Single swaps in a nanobody modelled against a DUF968 domain-containing protein

The starting design is a 121-residue nanobody (VHH) that has no well-defined position when modelled with its target, a DUF968 domain-containing protein. None of the binders described here has been made or assayed, and all structures and effects on binding are predictions.

Target sequence, which may be one domain of the protein: MRDAKRLATIRKLPCVMCGRTPVDAAHSNQGAHNKGMGLKACDSKTIPLCRQHHIEYDQLLTMTREQAVIWFDKMLEKTDRMLNLKDEEVF

Starting design: QVQLQESGGGLVQPGGSLRLSCAASGFTFSNDFLSWVRQAPGEGREWVSTIDLDMDDTYYADSVEGRFTIARDNVKNTLYLLMDSLKSDDTAVYYCARKVVRRGGVVYEYWGQGTQVTVSS

Structure prediction before any mutation:
Amino acid sequence: MRDAKRLATIRKLPCVMCGRTPVDAAHSNQGAHNKGMGLKACDSKTIPLCRQHHIEYDQLLTMTREQAVIWFDKMLEKTDRMLNLKDEEVF
Amino acid sequence: QVQLQESGGGLVQPGGSLRLSCAASGFTFSNDFLSWVRQAPGEGREWVSTIDLDMDDTYYADSVEGRFTIARDNVKNTLYLLMDSLKSDDTAVYYCARKVVRRGGVVYEYWGQGTQVTVSS
């Protein structure tokens, strides 16, 4: 549930949406947890978001709650791909 | 080596339109983020727009949303910024930038030399 190494690595990544830095390690806040269950946010479900996009997600400024759940899962897949990139991919 | 070259800047009247180009060499458009960033005299750099090539999604700063359009041409390896309804506040040097994430979370940034956009009253 806690993964300080993942969070530290995520903080070094560009925003998963716009590529800006610096970022927050944003936890999944809009899923089934919001329906009254006391489950803690899992560090394995974190994505890099710049402050602007982190606020927009947390406050649902651009999406309904249902859309944000789906969107977060897509961003999590992208984040996990970014975490697995190799040094030999030099341009 | 990665090279980015902006062009298409110039002098334009308020309400006018302009298209900026960013020609890329040394890579193909297969990476995560290509962005436009601008810098007005005496100010810091301001993010304008990003295209996420992995998700094929576009993002805009609030100050330009609805007026600017980011696009790419993978055949020409060129990034575009189409600017409509230009205002004096859009006066700046416009840079294209690329961010590449490598193993260990290391991020490399590549920048062009910039192109001047001037919106005069």

Residues are numbered sequentially along each chain, without an antibody numbering scheme. CDR1, CDR2 and CDR3 are the nanobody's variable loops. Each mutant is one swap away from the running best, which is initially the starting design, and is compared with it.

(1) With K99V, in CDR3, computed binding goes down. The swap replaces a long, positively charged side chain with a short, branched, nonpolar one. The nanobody cannot be placed reliably on the target with either residue, so no particular contact accounts for the decline. Lys99 is kept.

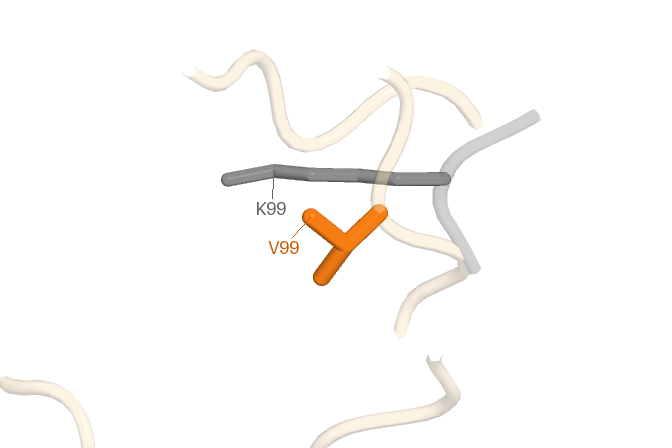
The K99V site, with the old binder overlaid on the new pose, the old side chain in gray and the new one in orange; target residues, blue in the close-ups, are too distant to appear here. Only one of the repeated predictions is pictured each time, with dashes for its possible hydrogen bonds; only those that persist from model to model count as bonds in the text.

(2) R102N, also in CDR3, lowers computed binding. Asparagine can still form hydrogen bonds, but it lacks the reach and charge of arginine. The binding mode is uncertain both before and after the swap, which leaves open whether either property matters. The starting design remains the running best.

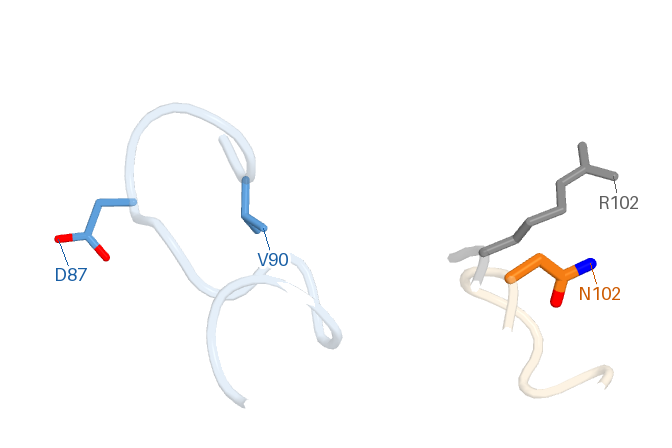
R102N, shown with target Asp87 and Val90.

(3) Computed binding falls with F33N, a swap in CDR1. A large aromatic ring gives way to a small polar amide. The loss of nonpolar surface may be the cost, but neither design settles into a pose dependable enough to check this, and the swap is dropped.

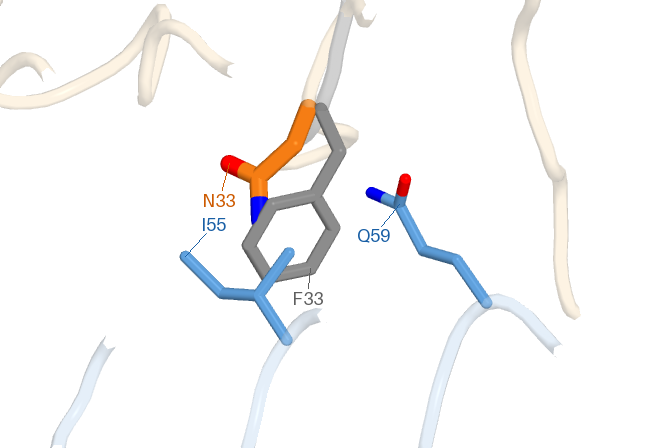
F33N and target Ile55 and Gln59, with the old binder overlaid on the new pose.

(4) The CDR3 swap V107I brings computed binding down. The change is conservative, since isoleucine keeps the branching of valine and adds only one carbon. The nanobody's placement is still unresolved, so contacts offer no explanation. Val107 stays.

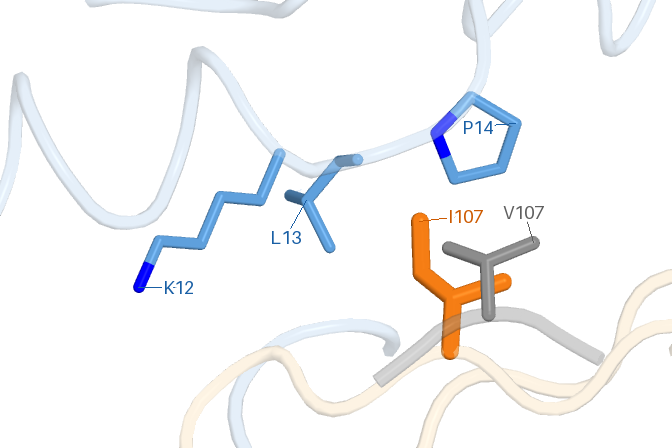
V107I beside target Lys12, Leu13 and Pro14.

(5) F33I returns to CDR1, and computed binding goes down. Isoleucine is hydrophobic like phenylalanine, but it branches near the backbone and has no flat ring. Neither residue gives a trustworthy pose. Taken with F33N, the result suggests that the size or shape of the ring is useful here and that hydrophobicity alone does not replace it. The running best is unchanged.

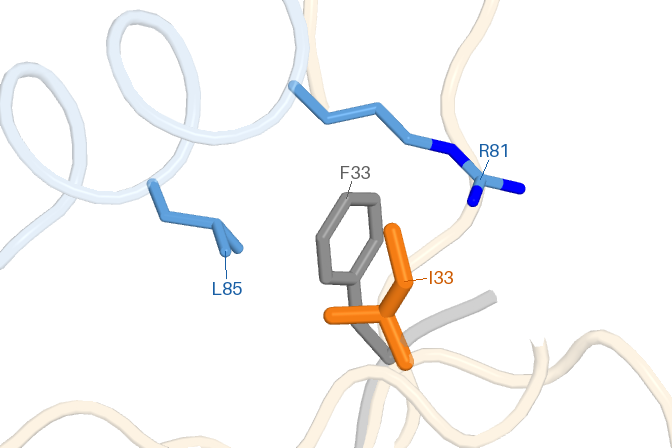
F33I and target Arg81 and Leu85, with the old binder superposed on the new pose.

(6) With F33Y, computed binding goes up sharply. Whereas the Phe33 design has no settled position, the mutant docks in a defined way. Binder Tyr33 lies against Pro14, Val16, Met17, Cys18 and Gly19 in a target loop, and against Lys78 in a target helix. It also forms hydrogen bonds with the backbone of target Val16 and with target Lys78. Tyrosine differs from phenylalanine only by a hydroxyl, so a likely explanation is that the ring covers the largely nonpolar loop while the hydroxyl fixes it between loop and helix. Phenylalanine, asparagine and isoleucine all lack this combination of a ring and a polar tip. The F33Y mutant becomes the running best.

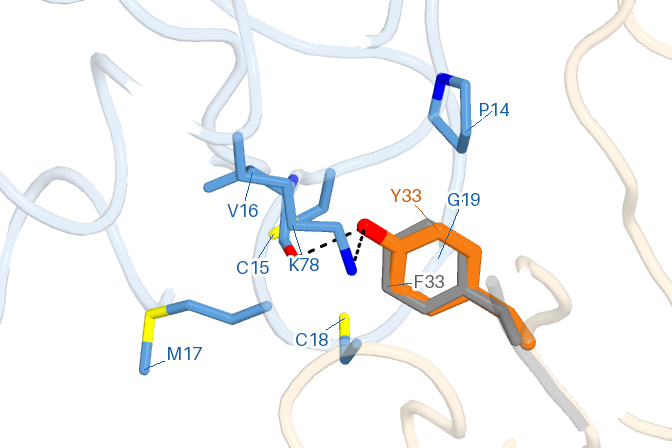
F33Y with the target stretch from Pro14 to Gly19 and target Lys78.

(7) R103S, in CDR3 of the Tyr33 design, sends computed binding far down. Binder Arg103 only grazes target Leu85, yet with the small, neutral serine in its place the nanobody no longer has a reliable pose. So slight a contact does not explain so large a loss. The arginine may instead influence the conformation of CDR3, and it is retained.

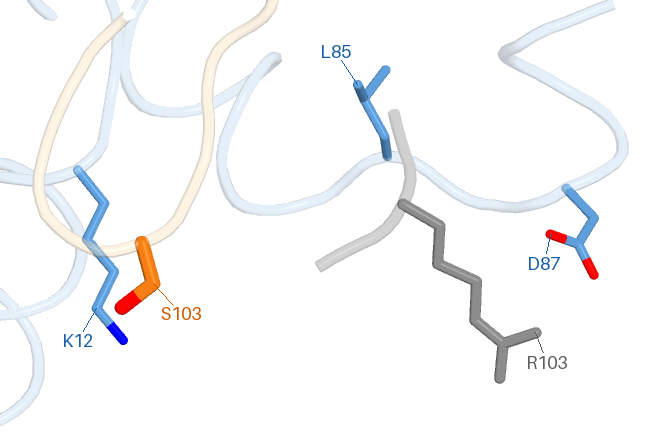
R103S overlaid on the earlier design's pose, with target Lys12, Leu85 and Asp87.

(8) A large drop in computed binding follows K99H. In the running best, Lys99 of CDR3 forms a hydrogen bond to the backbone of target Gly19, on the loop that binder Tyr33 also touches. With histidine, the placement becomes uncertain. The shorter, stiffer and mostly uncharged side chain probably cannot reproduce the bond made by lysine. The swap is not carried forward.

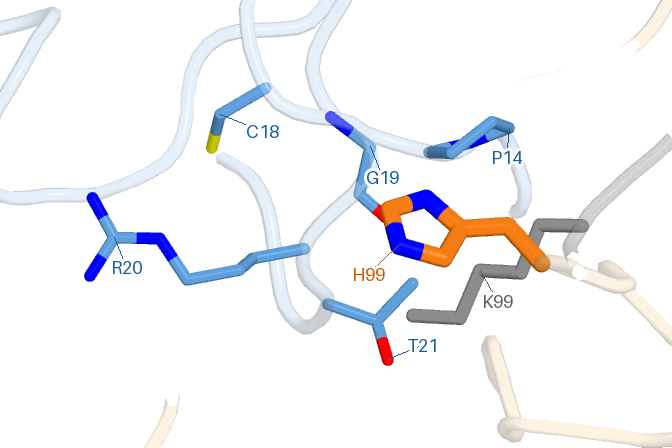
K99H superposed on the earlier design's pose, near target Pro14, Cys18, Gly19, Arg20 and Thr21.

(9) Y59W, in CDR2, lowers computed binding greatly. Binder Tyr59 rests against the sulfur-containing target residues Met17 and Cys18, which are generally good partners for an aromatic ring. Tryptophan is aromatic too, but the mutant has no clear binding mode. Its larger, differently shaped ring may fit this spot poorly, or the tyrosine hydroxyl may be missed. Tyr59 stays.

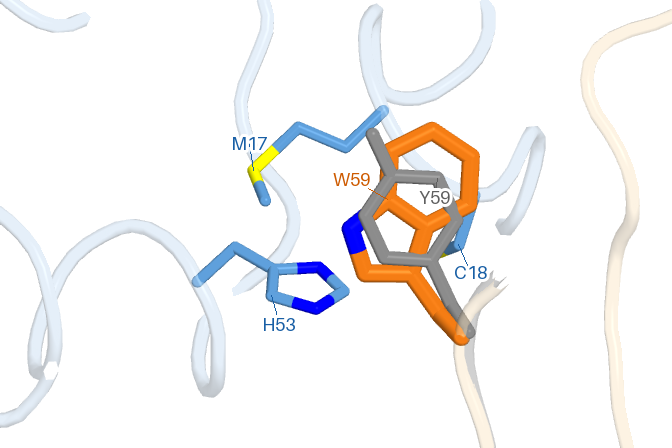
Y59W overlaid on the earlier design's pose, with target Met17, Cys18 and His53.

(10) Computed binding goes down steeply with G105V. Gly105, in CDR3, makes only glancing contact with target Leu13 and Met82. Valine might seem suited to these nonpolar neighbours, but the mutant cannot be docked with any certainty. Glycine permits backbone angles and close approaches that a branched residue does not, and the loop may depend on one or the other. The running best keeps its glycine.

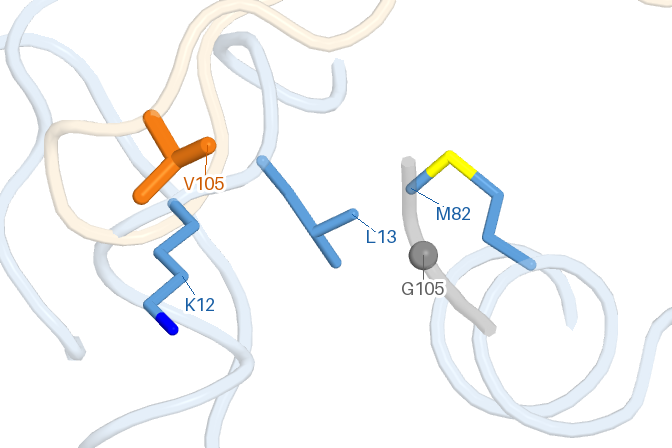
G105V set onto the earlier design's pose, with target Lys12, Leu13 and Met82.

(11) N31H, in CDR1, leaves computed binding essentially unchanged. Binder Asn31 has no consistent contact with the target, whereas His31 leans on target Leu85. Meanwhile, binder Tyr33 loses its contact with target Met17. The gain and the loss may roughly cancel, which illustrates that a new contact need not improve the interface as a whole. The F33Y design remains the running best.

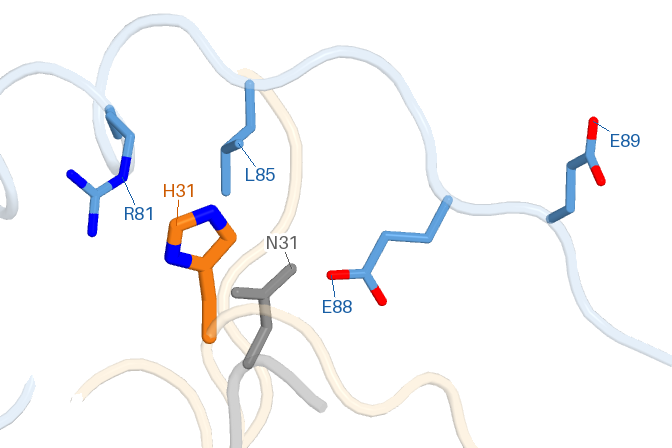
N31H, shown with target Arg81, Leu85, Glu88 and Glu89.

(12) The CDR2 swap M55F causes a large fall in computed binding. Binder Met55 lies along target Lys74 and Lys78, whose side chains offer nonpolar stems beneath their charged tips. Phe55 keeps only the Lys78 contact, and the nanobody shifts. In the new position, binder Trp47 meets target His53, binder Asp52 presses against target Lys78, and binder Asp57 forms a salt bridge with target Lys74. However, binder Tyr33 comes away from target Met17, Cys18 and Gly19. The rigid ring seems unable to follow the helix surface as flexible methionine does, and the added contacts apparently do not make up for those lost on the loop. Met55 is kept.

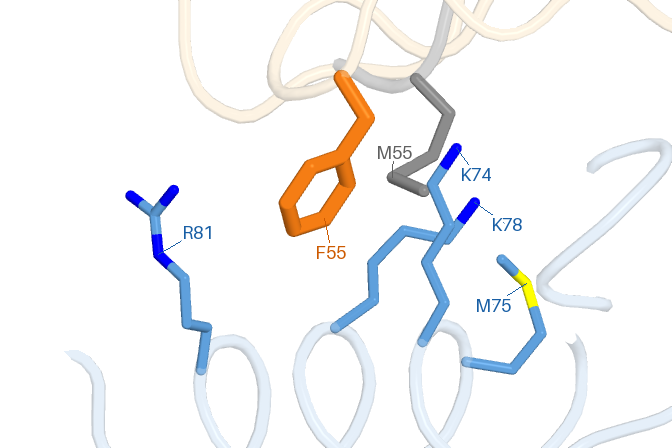
M55F beside target Lys74, Met75, Lys78 and Arg81.

(13) With D52N, in CDR2, computed binding declines. Binder Asp52 forms a salt bridge with target Lys78. Asparagine has nearly the same shape but no charge, and it hydrogen-bonds instead to the backbone of target Val16 and Met17. Elsewhere, binder Arg103 gains a contact with target Lys86, while binder Tyr33 parts from target Met17 and binder Trp47 from target Cys18. The new hydrogen bonds appear to be worth less than the charge pair and packing that are lost. Asp52 remains.

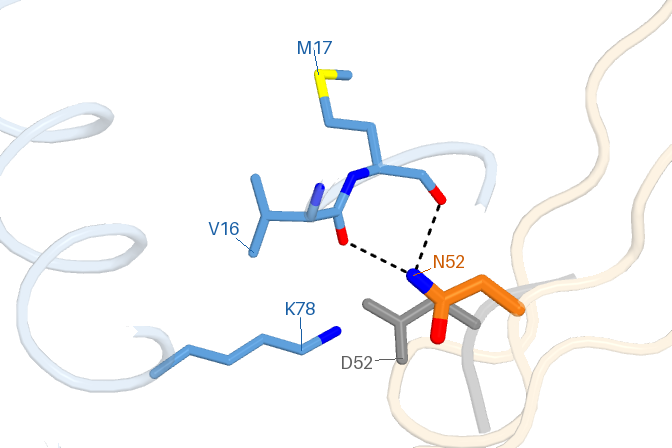
D52N with target Val16, Met17 and Lys78.

(14) M55I takes computed binding far down. Where binder Met55 contacts target Lys74 and Lys78, the isoleucine mutant has no dependable pose at all. The two residues are similar in size and both are nonpolar, but isoleucine carries its bulk close to the backbone. Since phenylalanine also fares badly here, the position seems to favor a slender, flexible chain. The swap is discarded.

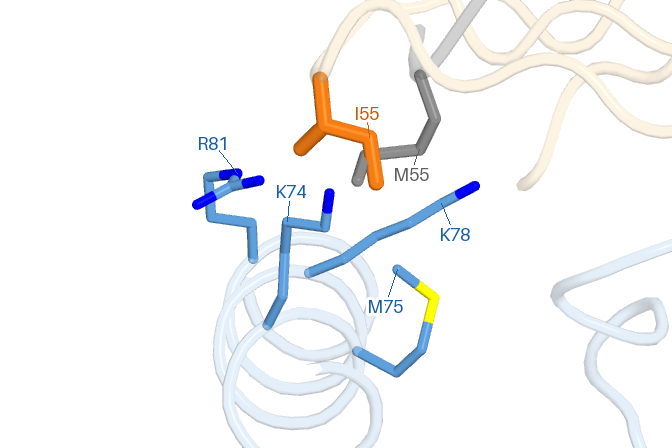
M55I, shown with target Lys74, Met75, Lys78 and Arg81.

(15) Computed binding drops heavily with Y59R. The swap removes the CDR2 ring that sits against target Met17 and Cys18, and the nanobody's position becomes ill-defined. A flexible, charged arginine is probably a poor match for that nonpolar patch. Together with Y59W, this suggests that neither bulk nor aromatic character is enough, and that the particular fit of tyrosine matters. The running best stands.

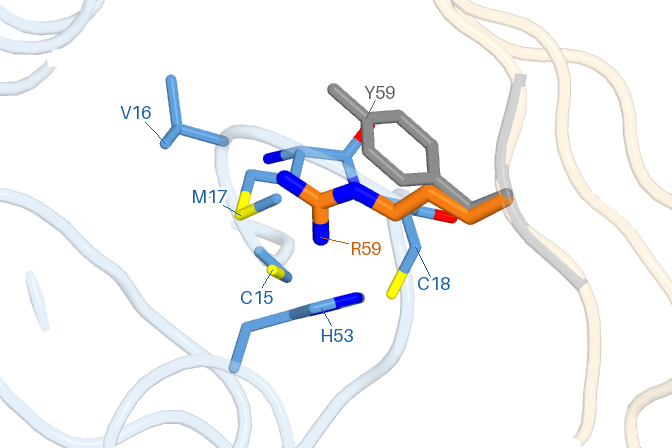
Y59R overlaid on the earlier design's pose, with target Cys15, Val16, Met17, Cys18 and His53.

(16) R103E reverses a charge in CDR3, and computed binding goes down by a wide margin. The faint contact between binder Arg103 and target Leu85 again says little about why the mutant lacks a defined pose. Neutral serine and acidic glutamate both give large losses, so the absence of arginine is a simpler explanation than the new negative charge. Arg103 is kept, although its role is unresolved.

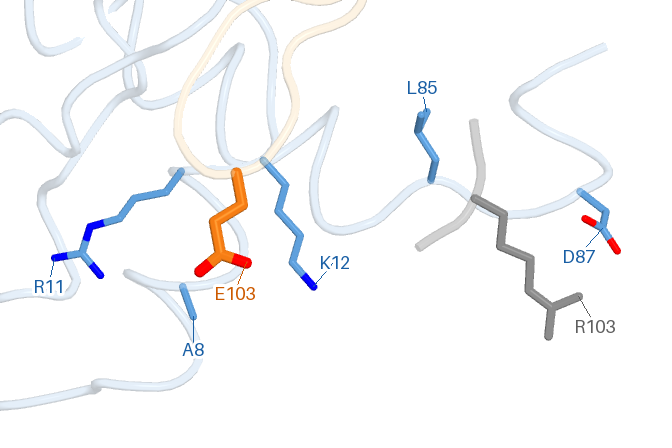
R103E superposed on the earlier design's pose, with target Ala8, Arg11, Lys12, Leu85 and Asp87.

(17) V107I, this time in the design carrying Tyr33, cuts computed binding sharply. Val107 of CDR3 sits against the ring of target Pro14, and with isoleucine the docking is no longer reliable. The fit may be too snug for an extra carbon. The same swap is also unfavorable in the starting design, so an effect on the shape of CDR3 itself is possible as well. Valine stays.

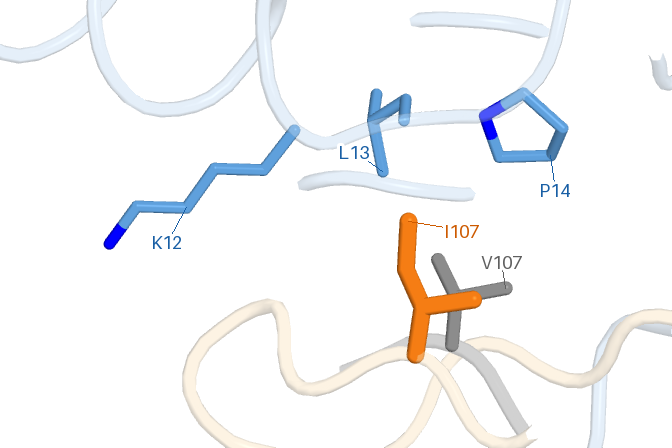
V107I in the Tyr33 design, with target Lys12, Leu13 and Pro14.

(18) N31I, in CDR1, raises computed binding greatly. In place of an asparagine with no lasting target contact, binder Ile31 nestles against target Lys78, Met82 and Leu85. Binder Tyr33 also gains a contact with target Met82. The methionine, the leucine and the stem of the lysine form a nonpolar patch around the end of the target helix, and covering it plausibly explains the gain. The more polar histidine in N31H engages only Leu85 and brings no net benefit, which fits this reading. The mutant becomes the running best.

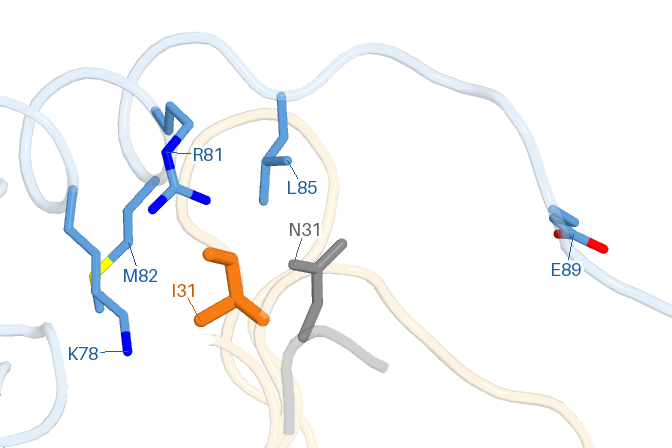
N31I with target Lys78, Arg81, Met82, Leu85 and Glu89.

The best design overall carries N31I and F33Y, both in CDR1. Its computed binding is far above that of the starting design, although the modelled interface is only moderately certain.

Final design: QVQLQESGGGLVQPGGSLRLSCAASGFTFSIDYLSWVRQAPGEGREWVSTIDLDMDDTYYADSVEGRFTIARDNVKNTLYLLMDSLKSDDTAVYYCARKVVRRGGVVYEYWGQGTQVTVSS

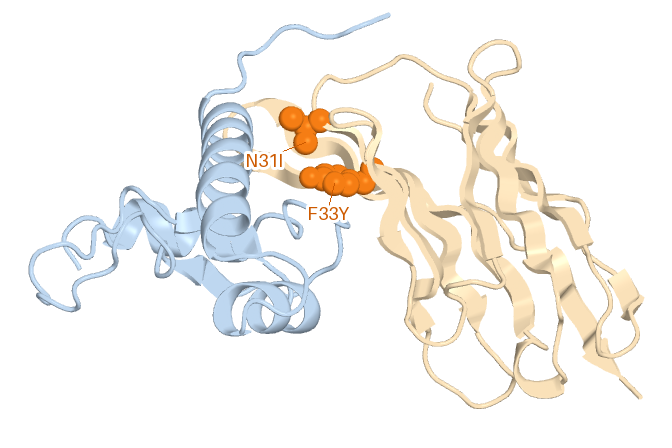
The whole final complex, with the target in pale blue, the binder in pale orange and the side chains changed by N31I and F33Y as orange spheres.

The predictions favor a binder that spans two neighbouring parts of the target, the loop from Leu13 to Arg20 and the helix face bearing Lys78, Arg81 and Met82. Tyrosine at binder position 33 links them, with a ring for packing and hydrogen bonds to target Lys78 and the Val16 backbone. A nonpolar side chain at binder position 31, here isoleucine, extends the interface along the helix to target Leu85.

Facing the helix's positive charges, the models favor acidic residues. Binder Asp52 pairs with target Lys78, and binder Asp54 with target Lys78 and Arg81, while the flexible binder Met55 lies against the same lysine. On the loop side, binder Tyr59 covers target Met17, Cys18 and the nearby His53, binder Lys99 reaches the backbone of target Gly19, and the compact binder Val107 fits against target Leu13 and Pro14. Binder Trp47, in the framework, and Thr50 both contact target Cys18, and binder Val101 touches target Pro14 and Met82. Trp47, Thr50, Asp54 and Val101 of the binder are never varied, so their importance is inferred from contacts alone.

The predictions argue against removing the ring or hydroxyl at binder position 33, neutralizing Asp52, placing a branched or aromatic residue at 55, replacing Tyr59 or Lys99, and enlarging Gly105 or Val107. They also favor keeping binder Arg103, which shows that a residue with little target contact is not necessarily free to change.